The target was a reverse transcriptase sequence from Littorina saxatilis, possibly a single domain: MHRIIFRLRTGHCCLKAHLRGIGVAESATCDCGEGDQTPEHVLQACPLLDQLRIQTWPDPTDLRTKMWGALEDLERTSMFVASSGFRA

The starting design was a 73-residue minibinder: SEFARLFLAVLVKIRDVARNPEAEEEEVKEIVDELVDALRDRLSPSQARFMRRFLKGIITVKFEERERERRSQ

Predicted starting complex, target first:
Amino acid sequence: MHRIIFRLRTGHCCLKAHLRGIGVAESATCDCGEGDQTPEHVLQACPLLDQLRIQTWPDPTDLRTKMWGALEDLERTSMFVASSGFRA
Amino acid sequence: SEFARLFLAVLVKIRDVARNPEAEEEEVKEIVDELVDALRDRLSPSQARFMRRFLKGIITVKFEERERERRSQ
Repeated sequence: MHRIIFRLRTGHCCLKAHLRGIGVAESATCDCGEGDQTPEHVLQACPLLDQLRIQTWPDPTDLRTKMWGALEDLERTSMFVASSGFRA
Repeated sequence: SEFARLFLAVLVKIRDVARNPEAEEEEVKEIVDELVDALRDRLSPSQARFMRRFLKGIITVKFEERERERRSQ
């Protein structure tokens, strides 16, 4: 159980502000400027994805269904995330 | 796409692991790292980073809901 403690002691937490100057995009912050790339932000709120979200879920769909629903729900979520471009 | 299929496979696995009431949040997060590491040859570095962060975030939300539900009981 020392791996987590060791990482924190030797770890260089790559905060976004520290990485901007060296050009490495280690960032949880979303390019929309409205928050971090959390599941709630990406799946429910990010304005860059509004059209894709409406296409993927025509009816309002809650966060737990998108993250932990049936296989069909997870298939939609996987297609949405893959189409979002955040992993490029 | 291949990323969509790999993401789905990991998401389904994590959903199933987290259903075990004895599973702990950090154990499930370590399983994310193991699964993404196993897919390294099929993911770009940015894809792997995103998958780790996003899936660990999903696990955080699940365990917060689980704790809230236990307190409501």

The site was largely helical, with a hydrophobic surface including target Pro39, Met67, Trp68, Leu74 and Val81. The binder covered it with helices 1 and 3. Every structure and effect described here was computed rather than measured. Each mutant was compared with the current lead, initially the starting design, and residues are the binder's unless assigned to the target.

Owing to valine in place of Ala4, phenylalanine in place of Arg15 and leucine in place of Phe50, the predicted complex weakened greatly. Arg15 had hydrogen-bonded to the backbone of target Gly69, and Phe50 had rested against target Val81, Phe86 and Arg87. No reliable arrangement emerged to show which edit mattered.

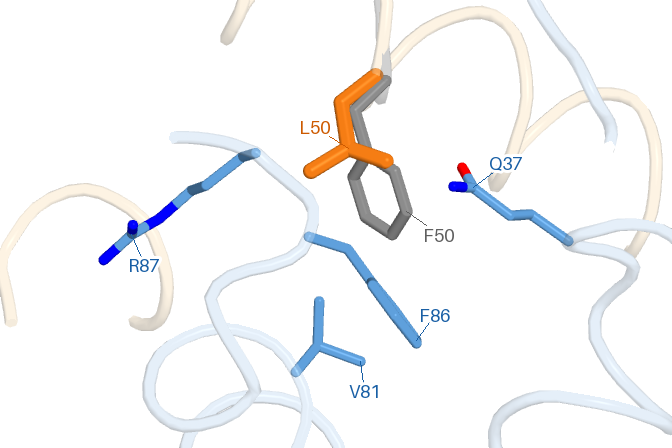
Leucine (orange) in place of Phe50 (gray), with target Val81, Phe86 and Arg87 (blue). These views use one predicted model apiece and draw its polar contacts as dashes; the text follows the consensus of the predictions, so the two can differ.

Tyrosine in place of Phe3, glutamate in place of both Ala18 and Gln47, and glutamine in place of Phe50 were together predicted to be highly unfavorable. The binder shifted, and positions 3, 46, 47 and 50 lost hold of target Arg87. Polar glutamine was probably a poor substitute for a ring beside hydrophobic residues.

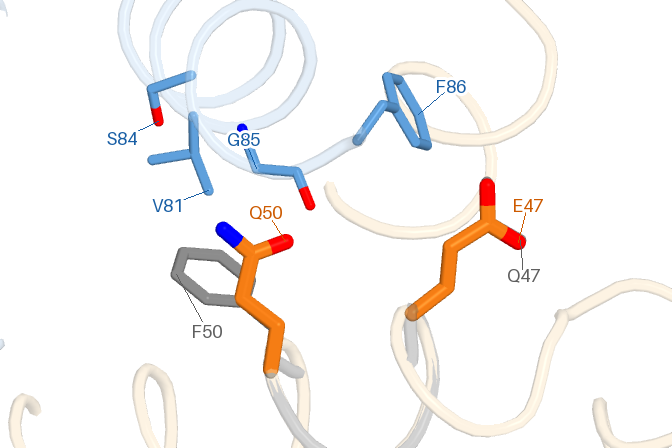
Glutamine in place of Phe50 and glutamate in place of Gln47, with target Gly85 and Phe86.

Valine in place of Phe3, methionine in place of Ile58, and phenylalanine in place of both Leu11 and Lys62 severely impaired predicted binding. The binder could not be placed with confidence. Leu11 and Lys62 already touched target Leu74 and Trp68, respectively, so rings may have crowded the interface.

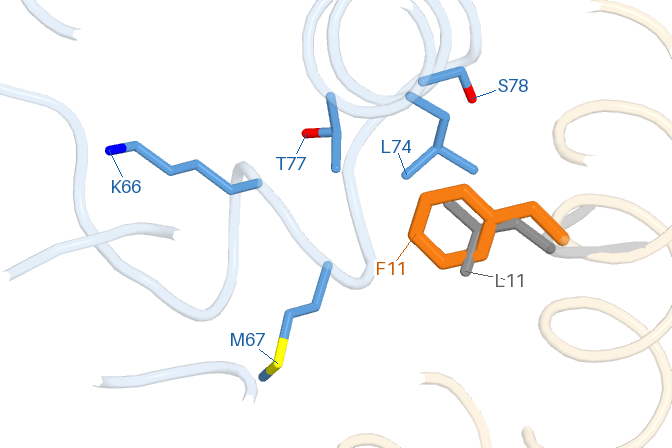
Phenylalanine in place of Leu11, with target Leu74 and Thr77.

The mutant with arginine in place of Glu26, lysine in place of Arg52 and methionine in place of Val61 was predicted to bind better and became the current lead. The longer methionine retained target Met67 and reached target Leu63. This plausibly explained the gain, since the other positions made no lasting contact, but no edit was tested alone.

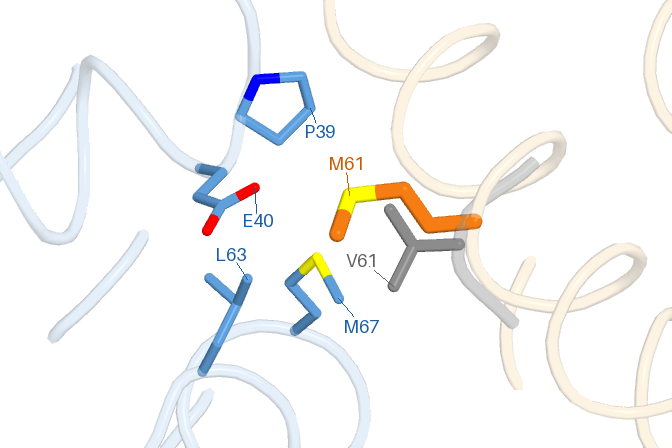
Methionine in place of Val61, with target Leu63 and Met67.

With tryptophan in place of Phe54, expected affinity decreased sharply. Both rings met target Pro39, Val42, Leu43 and Val81, but Leu11 left target Leu74, and Leu8 and Ser46 lost hydrogen bonds. The larger ring may have pried other parts of the interface apart.

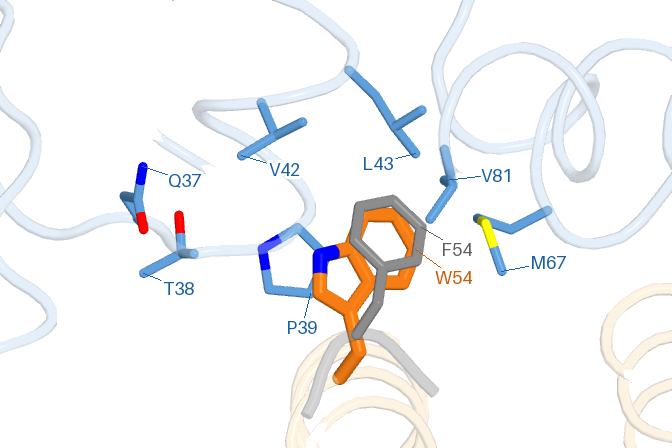
Tryptophan in place of Phe54, with target Pro39, Val42, Leu43 and Val81.

Next came valine in place of Phe7, histidine in place of Leu8 and tyrosine in place of Arg53. Modelled binding was greatly diminished, leaving no dependable structure. Phe7 had covered target Ser78 and Val81, and Leu8 target Leu74 and Glu75, so helix 1 probably lost hydrophobic support. Arg53 had hydrogen-bonded to target Gln37.

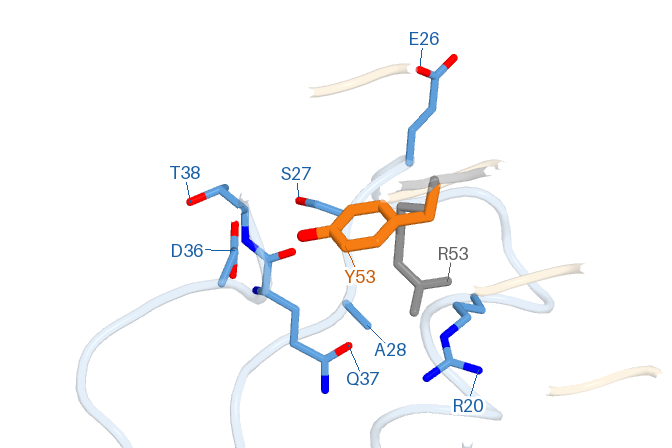
Tyrosine in place of Arg53, with target Ala28 and Gln37.

Owing to glycine in place of Phe3, phenylalanine in place of both Leu8 and Arg49, and lysine in place of Arg53, the computed complex weakened. The binder moved, with Phe8 reaching target Leu71 and Phe49 finding target Leu15 and His18. These additions apparently could not repay the lost Phe3 packing and hydrogen bonds to target Gln37 and Arg87.

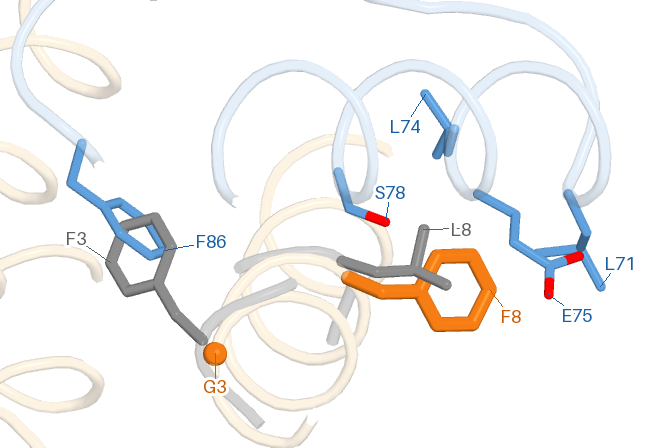
Phenylalanine in place of Leu8 and glycine in place of Phe3, with target Leu71, Leu74 and Phe86.

Glycine in place of Phe7 was strongly unfavorable in the prediction, and the binder's position became uncertain. Glycine removed the ring lying against target Ser78 and Val81, and its flexibility may also have loosened helix 1.

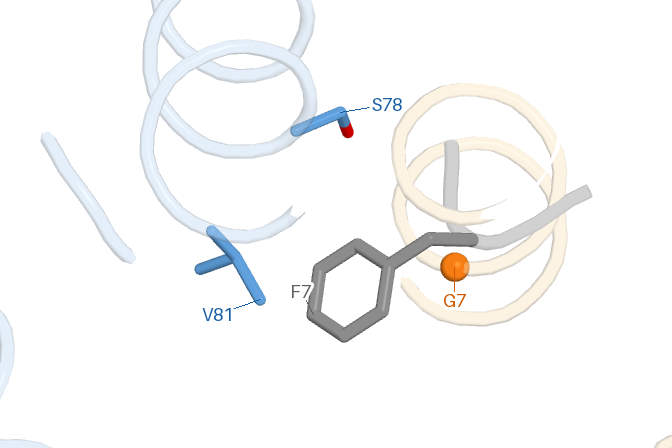
Glycine in place of Phe7, with target Ser78 and Val81.

Valine in place of Ala4, serine in place of Phe7, histidine in place of Leu8 and aspartate in place of Arg49 badly impaired expected binding. No trustworthy complex emerged. Polar residues at positions 7 and 8 probably suited target Val81 and Leu74 poorly.

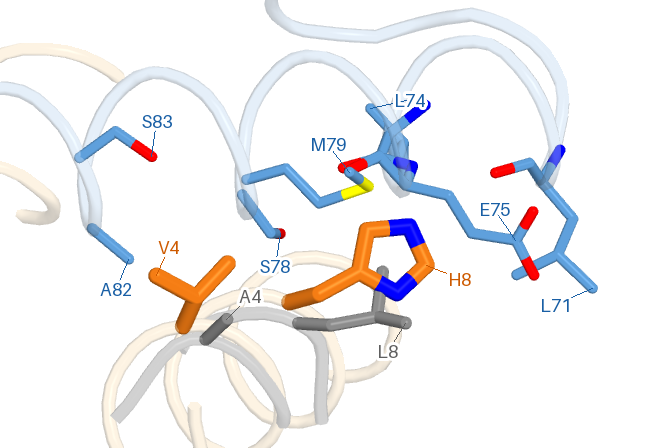
Histidine in place of Leu8 and valine in place of Ala4, with target Leu74, Ser78 and Ala82.

The mutant with valine in place of Arg49, isoleucine in place of Phe54 and arginine in place of Glu65 was predicted to bind far worse. Its contacts were unresolved, but it lacked a central ring, and the former salt-bridge partner of target Arg64 now carried a potentially repulsive positive charge.

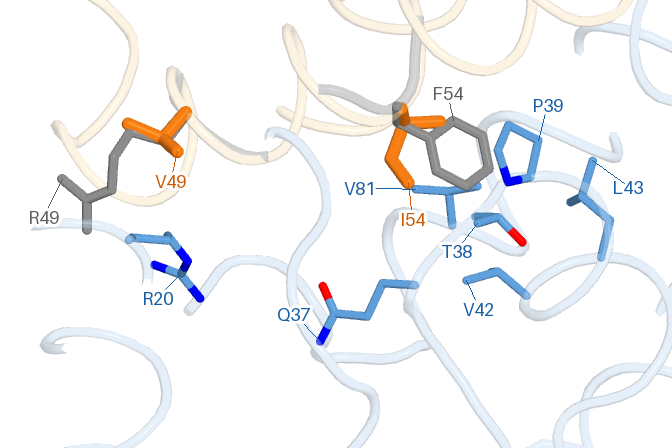
Isoleucine in place of Phe54 and valine in place of Arg49, with target Arg20, Pro39 and Val42.

With alanine in place of Ile58, predicted affinity increased, and the edit joined the current lead. Alanine still met target Pro39, Met67 and Trp68. Leu11 gained target Thr77 and Phe54 exchanged target Val81 for target Met67, although Leu8 and Arg53 lost hydrogen bonds. The smaller side chain may have let the helices settle closer to the target.

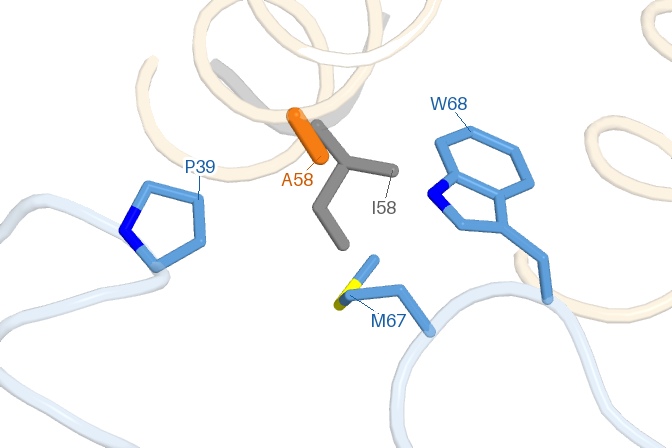
Alanine in place of Ile58, with target Pro39, Met67 and Trp68.

Alanine in place of each of Leu11, Ser46 and Gly57 was examined with arginine in place of Leu39. Computed binding was enhanced, and all four edits were carried forward. Ala57 pressed against target Pro39, which glycine had only grazed, and may have steadied helix 3. Ala11 gave up most of its contact, but Val12 reached target Leu74 and Phe54 regained target Val81. Position 46 lost its hydrogen bond, Lys62 no longer lay near the like charge of target Arg64, and Arg39 made no consistent contact.

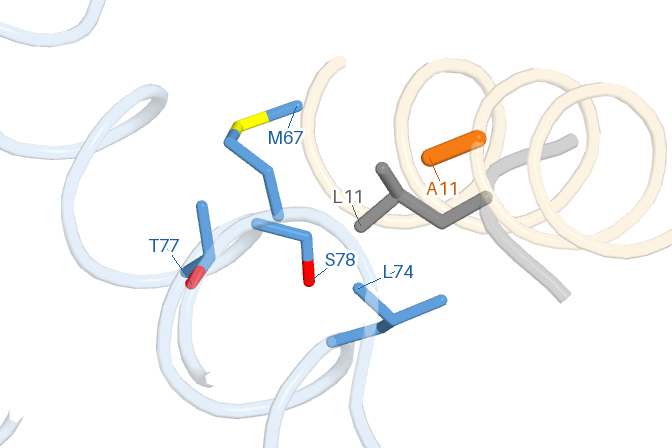
Alanine in place of Leu11, with target Leu74 and Thr77.

Owing to isoleucine in place of Arg15, the modelled complex weakened drastically and had no reliable geometry. Arginine had lain along target Trp68 and Leu74 while bonding to the backbone of target Gly69. Isoleucine is shorter and its side chain cannot donate a hydrogen bond, which probably explained the loss.

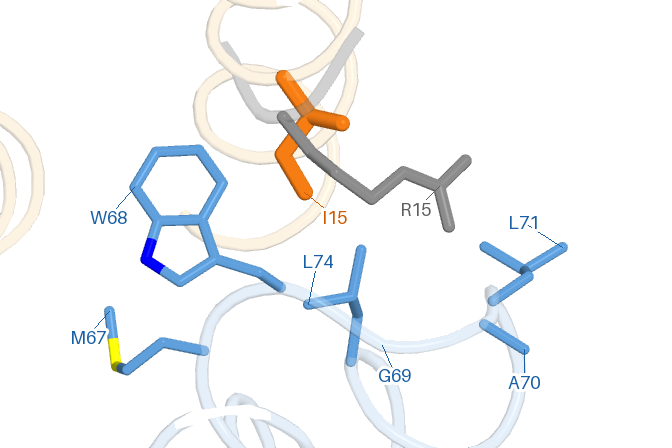
Isoleucine in place of Arg15, with target Trp68, Gly69 and Leu74.

Histidine in place of Ala4 had essentially no predicted effect and was not kept. Alanine had merely brushed the target, whereas histidine packed against and hydrogen-bonded to target Ser78 and Met79. The contacts did not explain why this brought no gain.

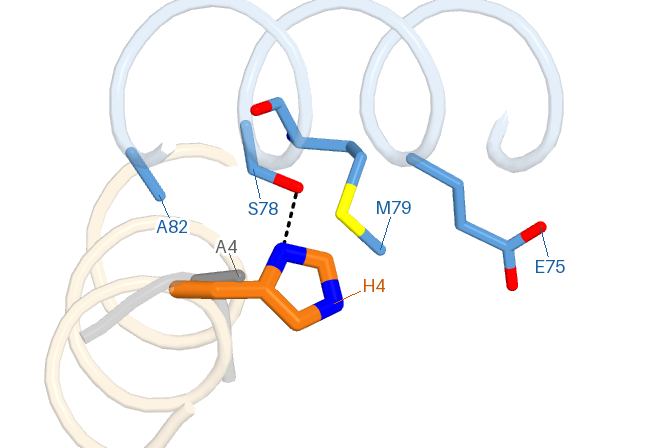
Histidine in place of Ala4, with target Ser78 and Met79.

Leucine in place of Phe3, phenylalanine in place of Arg15, glutamine in place of Arg53 and methionine in place of Glu69 greatly impaired computed binding. In the repositioned binder, Phe15 still met target Trp68 and Leu74, but the bond to target Gly69 vanished, as did a salt bridge from Glu69 to target Arg64. Packing apparently could not replace these polar links.

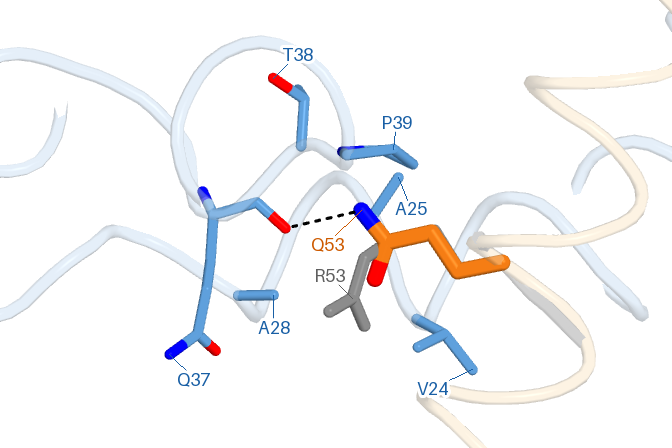
Glutamine in place of Arg53, with target Ala25 and Ala28.

The mutant with valine in place of Ala4, phenylalanine in place of Gln47 and tryptophan in place of Phe54 was expected to bind much worse. Val4 gained packing against target Ser78 and Met79, Phe47 traded target Arg87 for target Phe86, and Trp54 lost target Thr38. Tryptophan was the likeliest cause, having been harmful alone.

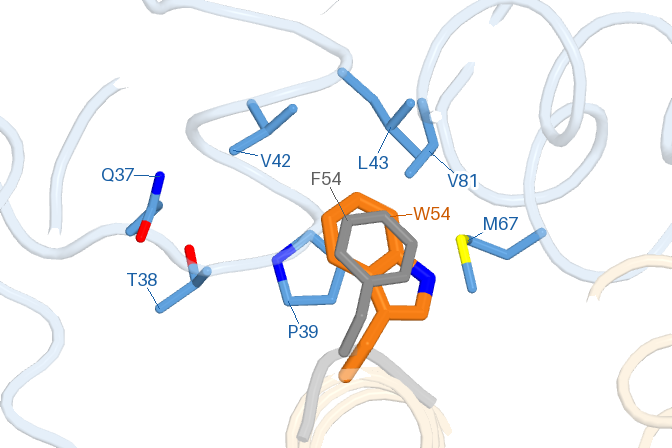
Tryptophan in place of Phe54, with target Thr38, Pro39 and Met67.

With threonine in place of Ile14, predicted affinity stayed about level, and the current lead was retained. Both branched side chains touched target Trp68, suggesting that this contact tolerated some polarity.

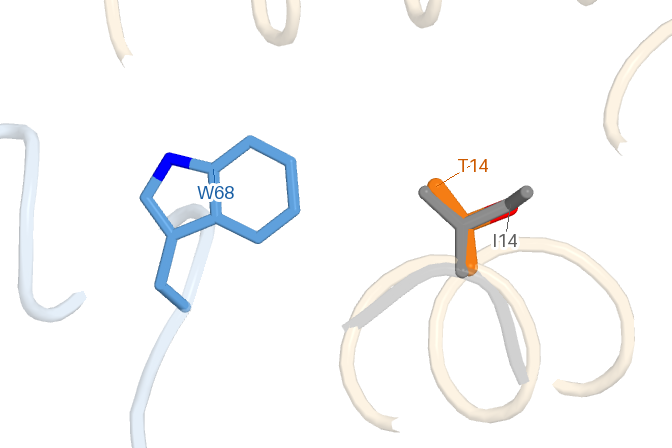
Threonine in place of Ile14, with target Trp68.

The best design, predicted to bind far better than the start, carried Ala11, Arg26, Arg39, Ala46, Lys52, Ala57, Ala58 and Met61: SEFARLFLAVAVKIRDVARNPEAEEREVKEIVDELVDARRDRLSPAQARFMKRFLKAAITMKFEERERERRSQ

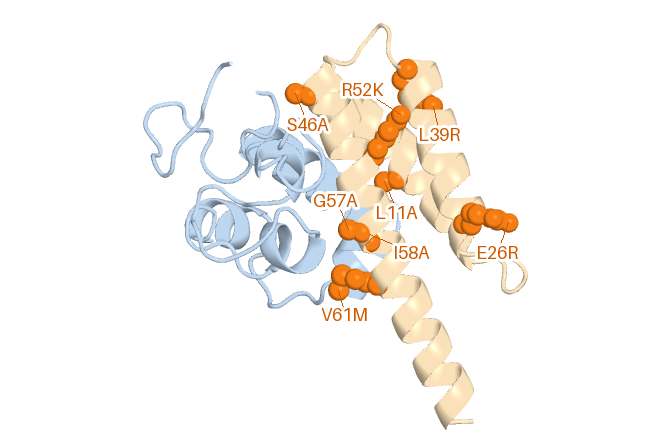
The final complex, with the target pale blue, the binder pale orange and side chains changed from the start as orange spheres.

On helix 1, the predictions favored Phe7 against target Ser78 and Val81, and Arg15 for both packing and a hydrogen bond to the backbone of target Gly69. On helix 3, they favored Phe54 among target Pro39, Val42 and Leu43, with a small alanine at position 58. Evidence from combined edits also supported hydrophobic Phe3, Leu8, Phe50 and Met61, alanines at positions 11 and 57, and acidic Glu65 and Glu69 facing target Arg64. The predictions argued against shrinking Phe7, making position 15 hydrophobic or resizing Phe54. Overall, they favored preserving these anchors and trimming selected neighbors over adding bulk to collect more contacts.